User: A tryptophan sits amid the helices of this site on CymR, an HTH-type transcriptional regulator from Pseudomonas putida.

The target sequence is: MSPKRRTQAERAMETQGKLIAAALGVLREKGYAGFRIADVPGAAGVSRGAQSHHFPTKLELLLATFEWLYEQITERSRARLAKLKPEDDVIQQMLDDAAEFFLDDDFSISLDLIVAADRDPALREGIQRTVERNRFVVEDMWLGVLVSRGLSRDDAEDILWLIFNSVRGLAVRSLWQKDKERFERVRNSTLEIARERYAKFKR

The starting 66-residue minibinder is: NKMDEVDKYIYMQLLKKYKKKGKLSEELIEKMAELSGGFTPEEIKQMLESGVVSDEMMEKFRKLFA

Structure prediction before any mutation:
């Protein structure tokens, strides 16, 4: 019946989580261009001192928020891969995984920060590290699955890049023009082409 | 039974701590179960220790992190 006691580590994680959730909310509402660290403590329901203790700078908070965004999506990808069965349509599973990542509403936040990083070396370094720890790992796991099913590394890479870049292109297009029918046709064509190559490349 | 953003964050930090150290205390496993709202402590422990995840557990995971 008693509330669970909260350790110092749990209190710190809760405060960090509140700050990151608030930062993500500000990014959703105002984008990178409108992001001000001063807006975050109030939105998080914590003091400015708590914000400064955990994330002293705008850069540190943005990088923690970007990492959080990528970690959530990456863990969904890992769960999908962990559940994958030999009889599953691996091509459909890869496309669904790509769609969950690239067509997520928050993907535009990722793009916003990636574009900003082009002119900001410190931001770029942190973003690159997050992408390496998350997306490249997931991509390597998919390549491993395809290779384990009989494809050469080169053929597996061809299929991966076909699927992921096709979905990534749809995601970018959707930022200013959504055409659900056209997008579904492209997804279906991508599946058809990828399935045909997979069947041909398999030993 | 979707987790709120802060609860998701705490859950994921505990998962990262397990992956780095290879263990969590029973108290922290109970906290992960509490935060999930859908897993028992035994399910959490089984998932962490064995690495085998049932179809039922995967469906719970997808719903909670949707």
């Amino acid at each position: 019946m008693s509330p669970k006691r909260r350790t110092q580590a749990e209190r710190a994680m809760e405060t960090q989580g509140k700050l990151i959730a608030a930062a993500l909310g500000v990014l959703r509402e105002k984008g990178y261009a409108g992001f001000r660290i001063a807006d975050v403590p109030g939105a998080a329901g914590v003091s400015r001192g708590a914000q400064s203790h955990h994330f002293p700078t705008k850069l540190e908070l943005l990088l923690a928020t970007f990492e959080w965004l990528y970690e959530q999506i990456t863990e969904r990808s890992r769960a999908r891969l962990a559940k994958l069965k030999p009889e599953d349509d691996v091509i459909q599973q890869m496309l669904d995984d790509a769609a969950e990542f690239f067509l997520d509403d928050d993907f535009s936040i990722s793009l916003d920060l990636i574009v900003a990083a082009d002119r900001d070396p410190a931001l770029r370094e942190g973003i690159q590290r997050t992408v390496e720890r998350n997306r490249f790992v997931v991509e390597d796991m998919w390549l491993g699955v395809l290779v384990s099913r009989g494809l050469s590394r080169d053929d597996a890479e061809d299929i991966l890049w076909l699927i992921f870049n096709s979905v990534r292109g749809l995601a970018v297009r959707s930022l200013w023009q959504k055409d659900k029918e056209r997008f579904e046709r492209v997804r279906n064509s991508t599946l058809e082409i990828a399935r045909e190559r997979y069947a041909k490349f398999k030993r | 039974n979707k987790m709120d953003e802060v609860d998701k964050y705490i859950y994921m930090q505990l998962l990262k701590k397990y992956k780095k150290k290879g263990k969590l205390s029973e108290e922290l496993i109970e906290k992960m179960a509490e935060l999930s709202g859908g897993f028992t402590p035994e399910e959490i422990k089984q998932m962490l220790e064995s690495g085998v995840v049932s179809d039922e557990m995967m469906e719970k995971f997808r719903k909670l992190f949707a």

How do they meet?

Model: All structures and effects here come from computation rather than experiment. That tryptophan, target W68, touches E5, K8, Y9 and M12 on binder helix 1. Binder helix 2 lies near target K4 and R6, while helix 4 reaches target A79 and K83.

User: Binder L14 rests on target M13, binder K19 lies near target R78, and binder R62 has no stable partner. Characterise the effect of L14K/K19Y/R62H on binding.

Model: Very unfavourable: predicted binding suffers greatly, so the start remains the running best. No reliable bound arrangement emerges. Placing a charge against M13 may be costly, but the three substitutions cannot be separated.

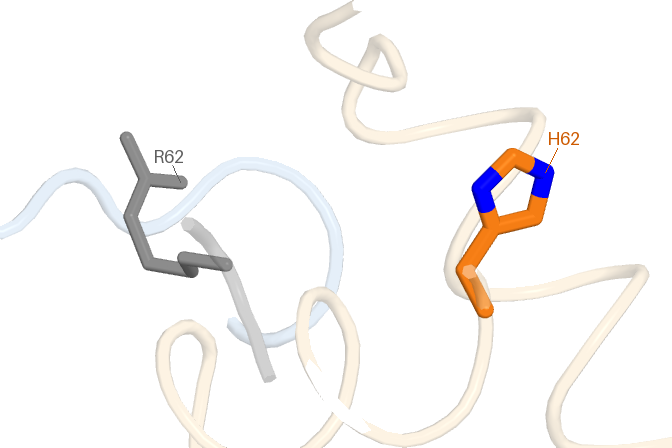
R62H, with the old binder overlaid on the new pose, shows the old side chain in gray and the new in orange; target residues, blue in close-ups, are too distant to appear. Only one of the repeated predictions is pictured each time, with dashes for its possible hydrogen bonds; the discussion ignores those that don't recur across predictions.

User: In helix 2, binder K31 sits near the similarly charged target R6. Is binding gained or reduced with K31Y/R62E?

Model: Gained, in the prediction, and this becomes the running best. Y31 hydrogen-bonds to target R6 and lies against R6 and E10, while E62 forms a salt bridge with target K83. Both substitutions remove positive charge near basic target residues, which plausibly outweighs some lost helix 1 contacts.

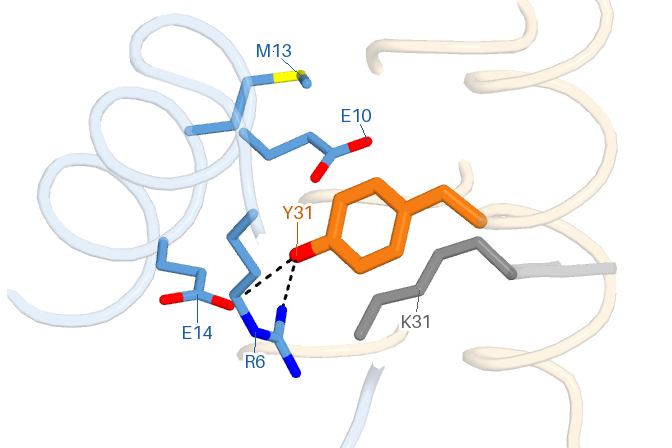
K31Y is shown with target R6, E10, M13 and E14.

User: Binder V6 nestles against target G17 and K18, and binder K19 now pairs with target E75. Does V6M/K19D hold the target more firmly than the running best does?

Model: No, far less firmly by prediction, so it is dropped. The binder cannot be placed with confidence. Methionine may crowd the close approach to G17, or aspartate may repel E75.

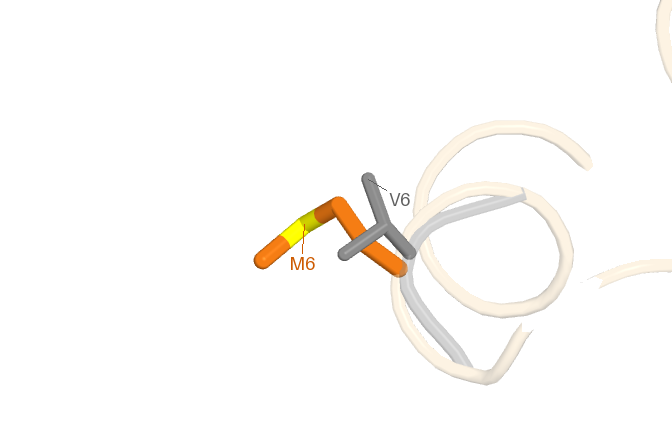
V6M is shown with the old binder overlaid on the new pose and no target residue in range.

User: Binder E5 touches target A21 and W68, hydrogen-bonding to the latter, while I44 and Q46 in binder helix 3 make no lasting contact. How does E5I/I44V/Q46E alter recognition?

Model: Predicted recognition is essentially unchanged, and the running best stands. I5 touches the same residues without the hydrogen bond, suggesting that nonpolar contact suffices there.

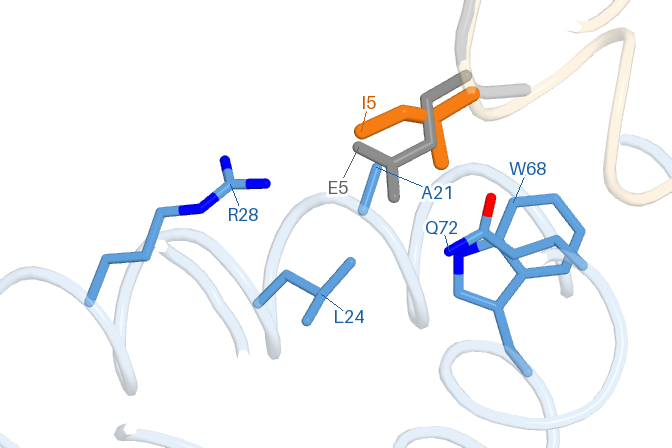
E5I is shown with target A21, L24, R28, W68 and Q72.

User: Besides the contacts of binder E5 and Y31, binder D55 forms a salt bridge with target K85. Compare E5I/Y31K/D55P with the running best: which binds more tightly?

Model: Neither; they look equivalent as modelled, so nothing carries forward. I5 again meets target A21 and W68, K31 touches only target E10, and P55 loses the bridge. Neither the tyrosine nor that bridge seems indispensable, though added helix 1 contacts may compensate.

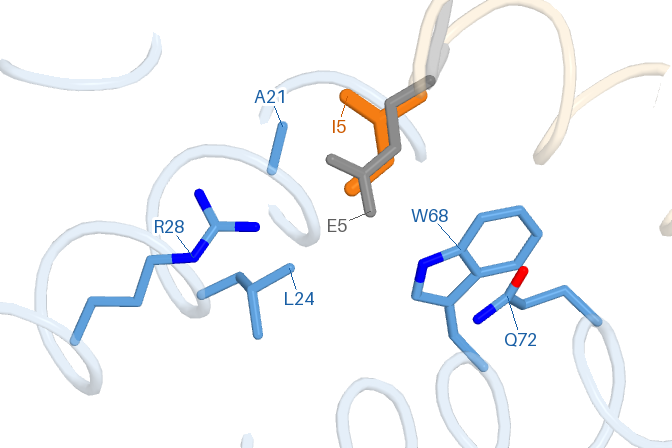
E5I appears among target A21, L24, R28, W68 and Q72.

User: Binder I10 lies against target M13 and E14, sharing M13 with binder L14, while binder E5 meets the tryptophan. Characterise the effect of E5V/I10H/L14W.

Model: Strongly unfavourable: computed binding suffers badly, and the variant is discarded. With no dependable pose, contacts cannot explain it. Polar histidine or bulky tryptophan might fit poorly around M13.

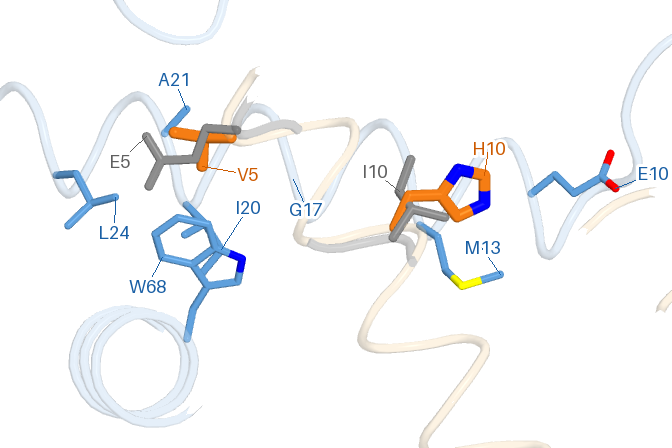
E5V and I10H are shown with target residues including M13, G17, A21 and W68.

User: Binder M12 contacts target W68 and E75, binder L15 grazes E75, and binder E62 pairs with target K83. Is binding gained or reduced with M12I/L15I/E62M?

Model: Slightly reduced, by prediction, so the running best stays. I12 touches target W68, E71, Q72 and E75, but I15 has no stable contact and M62 only brushes target A79. Losing the K83 salt bridge is a plausible cost.

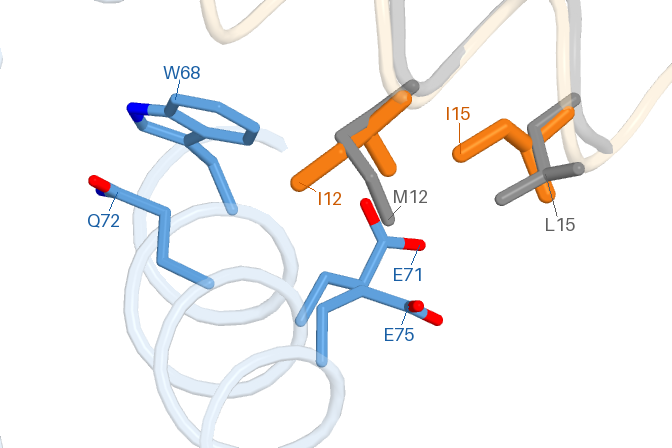
M12I and L15I are shown with target W68, E71, Q72 and E75.

User: Binder Y31 engages target R6 and E10, binder D55 pairs with target K85, and binder L64 lacks a regular partner. I'm curious whether Y31L/D55P/L64V binds more firmly.

Model: No, less firmly in the model, and it is set aside. L31 keeps E10 but loses R6, and P55 gives up K85. Since an earlier variant tolerates D55P, suspicion falls on Y31L or L64V, though neither is isolated.

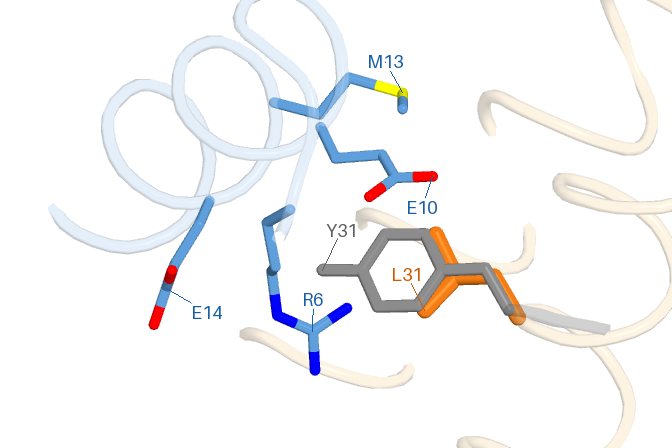
Y31L is shown with target R6, E10, M13 and E14.

User: Binder K19 bridges to target E75, close to the positive target R78. How does K19R alone alter recognition?

Model: Modelled recognition is about the same, so lysine stays. Arginine keeps both the salt bridge and the like-charged neighbour, apparently an even exchange in this setting.

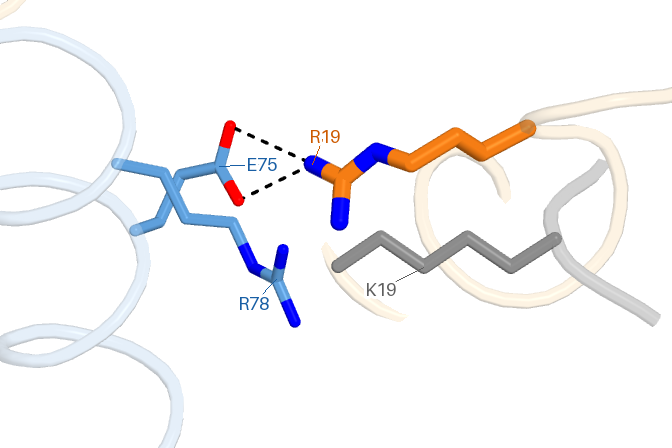
K19R is shown with target E75 and R78, the old binder overlaid on the new pose.

User: Binder E5 still meets target A21 and W68, binder L28 skims target E10, and binder V52, in a loop, has no settled contact. Which binds more tightly, E5V/L28Q/V52F or the running best?

Model: The variant, by a slight predicted margin, and it becomes the running best. V5 keeps A21 and W68, while neither Q28 nor F52 holds a contact. Elsewhere, binder Y9 regains a hydrogen bond to target Q16, and binder Q13 and F61 meet target M13 and A79, respectively. The binder may sit a little better, but no single substitution earns the credit.

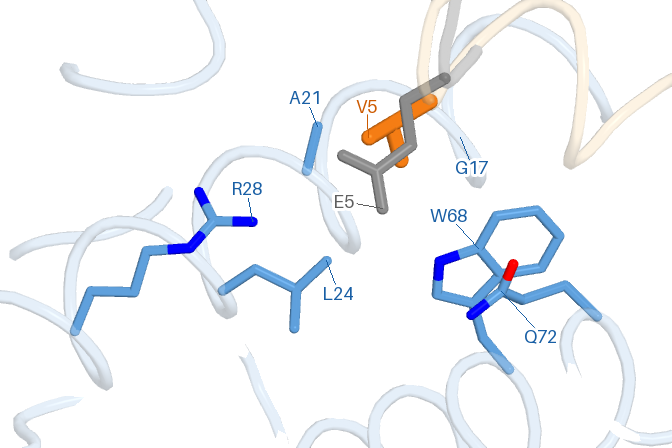
E5V is shown with target residues including G17, A21, L24 and W68.

User: Binder M12 now touches target W68, E71 and E75, binder E59 has no consistent partner, and binder A66 grazes target R76. Characterise the effect of M12I/E59D/A66S.

Model: Favourable: predicted binding improves, and all three carry forward. I12 fits against target W68, E71 and Q72, D59 gains a salt bridge with target K83, and S66 still grazes R76. M12I also appears in a slightly poorer variant that loses a K83 bridge, so charge pairing is an attractive, unproven explanation.

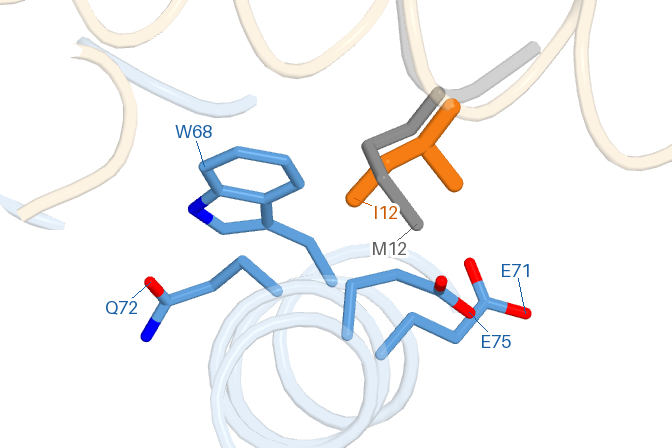
M12I is shown with target W68, E71, Q72 and E75.

User: Binder E34 and D55 form salt bridges with target R6 and K85, respectively, and binder F65 leans on target R76. Is binding gained or reduced with E34Y/D55Y/F65T?

Model: Greatly reduced, the prediction says, so the running best holds. Y34 reaches target M1, S2 and P3, hydrogen-bonding to S2, and Y55 lies on target K83 and K85. T65 hardly reaches the target. Both bridges vanish, as does the one from binder D59 to K83. The new aromatic contacts probably cannot repay the lost charge pairs and phenylalanine packing.

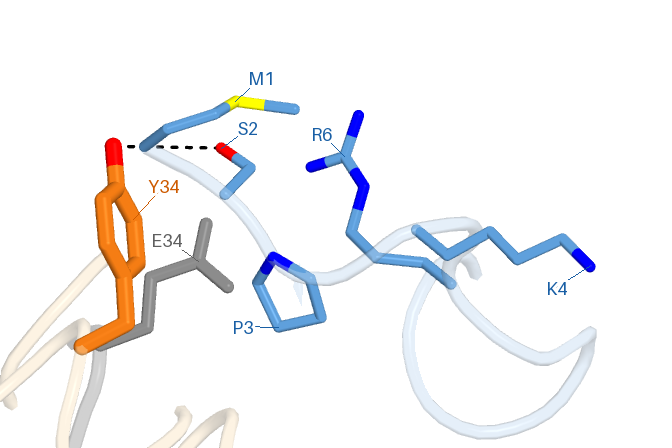
E34Y is shown with target M1, S2, P3, K4 and R6.

User: Binder K19 still pairs with target E75 beside R78. Does K19R, made on the present running best, leave the target bound more firmly?

Model: Yes, more firmly as computed, and it is kept. R19 retains the bridge and now packs against R78 despite their like charges, while binder F65 gains contact with E75. Arginines can stack their flat ends together, which might help. Given the earlier neutral result, the benefit seems to depend on the surrounding binder.

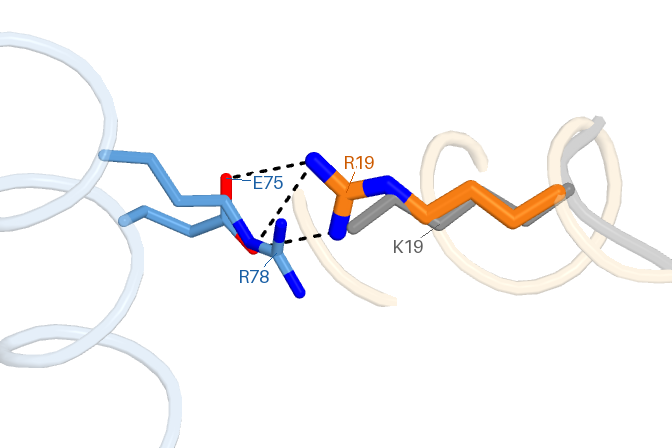
K19R is shown beside target E75 and R78.

User: Binder Y31 rests on target R6 and E10, binder E62 pairs with target K83, and binder F65 covers target Q72 and E75. How does Y31L/E62F/F65M alter recognition?

Model: Predicted recognition worsens, and the variant is dropped. F62 spreads over target R76, A79, R80 and K83, with a backbone hydrogen bond to R76, but forfeits the salt bridge. L31 loses R6, and M65 touches E75 and R76. Leucine at 31 and a nonpolar residue at 62 each recur in poorer variants, so either could be responsible.

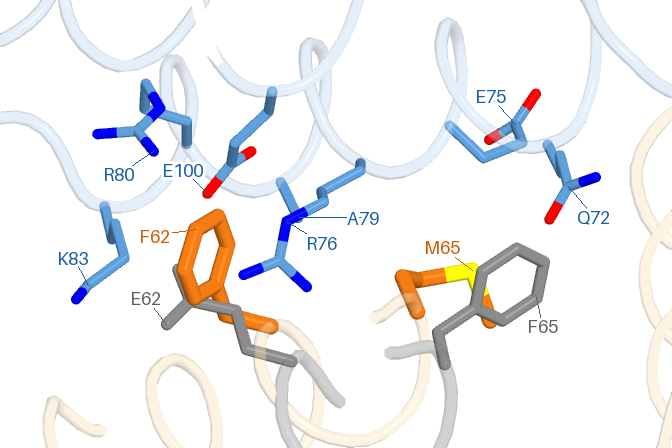
E62F and F65M are shown with target residues including E75, R76, A79, R80 and K83.

User: Binder A33, in helix 2, makes no sustained target contact. Compare A33S with the running best: which binds more tightly?

Model: Neither; their predicted binding looks equivalent, and alanine stays. Serine also finds no partner, which probably explains the indifference.

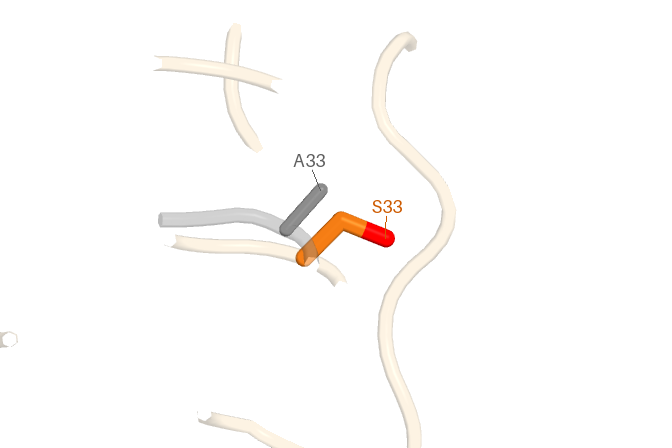
A33S is shown with no target residue near enough to draw.

User: Which design is best overall?

Model: The one carrying E5V/M12I/K19R/L28Q/K31Y/V52F/E59D/R62E/A66S. It is predicted to bind far better than the start, with a confidently modelled interface.

Its sequence is: NKMDVVDKYIYIQLLKKYRKKGKLSEEQIEYMAELSGGFTPEEIKQMLESGFVSDEMMDKFEKLFS

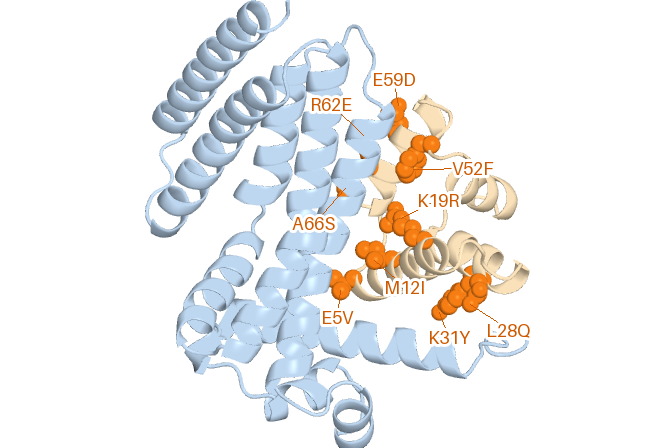
The final complex shows the target in pale blue and the binder in pale orange, with side chains that differ from the start as orange spheres.

User: What does this target want from a binder?

Model: The predictions favour a largely nonpolar helix 1 face bordered by complementary charges. Binder V5, V6, I10 and L14 supply aliphatic side chains along the target helix from M13 to A21. Binder V5, K8 and Y9 surround target W68, with Y9 also hydrogen-bonding to target Q16. Binder I12 lies on target E71, Q72 and E75. Positive side chains suit that acidic stretch: binder K16 pairs with target E67 and E71, and binder R19 with E75.

Acidic side chains suit the basic flanks: binder E34 for target R6, binder D59 and E62 for target K83, and, less critically, binder D55 for target K85. Aromatic rings add packing, with binder Y31 on target R6 and E10, and binder F52, F61 and F65 along the target helix from Q72 to A82.

The predictions discourage larger or polar residues at binder positions 6, 10 and 14, losing the positive charge at 19, leucine at 31, replacing F65, and trading the salt bridges at 34 or 62 for hydrophobic bulk. Each warning comes from combined substitutions, so the blame on any one position remains an inference.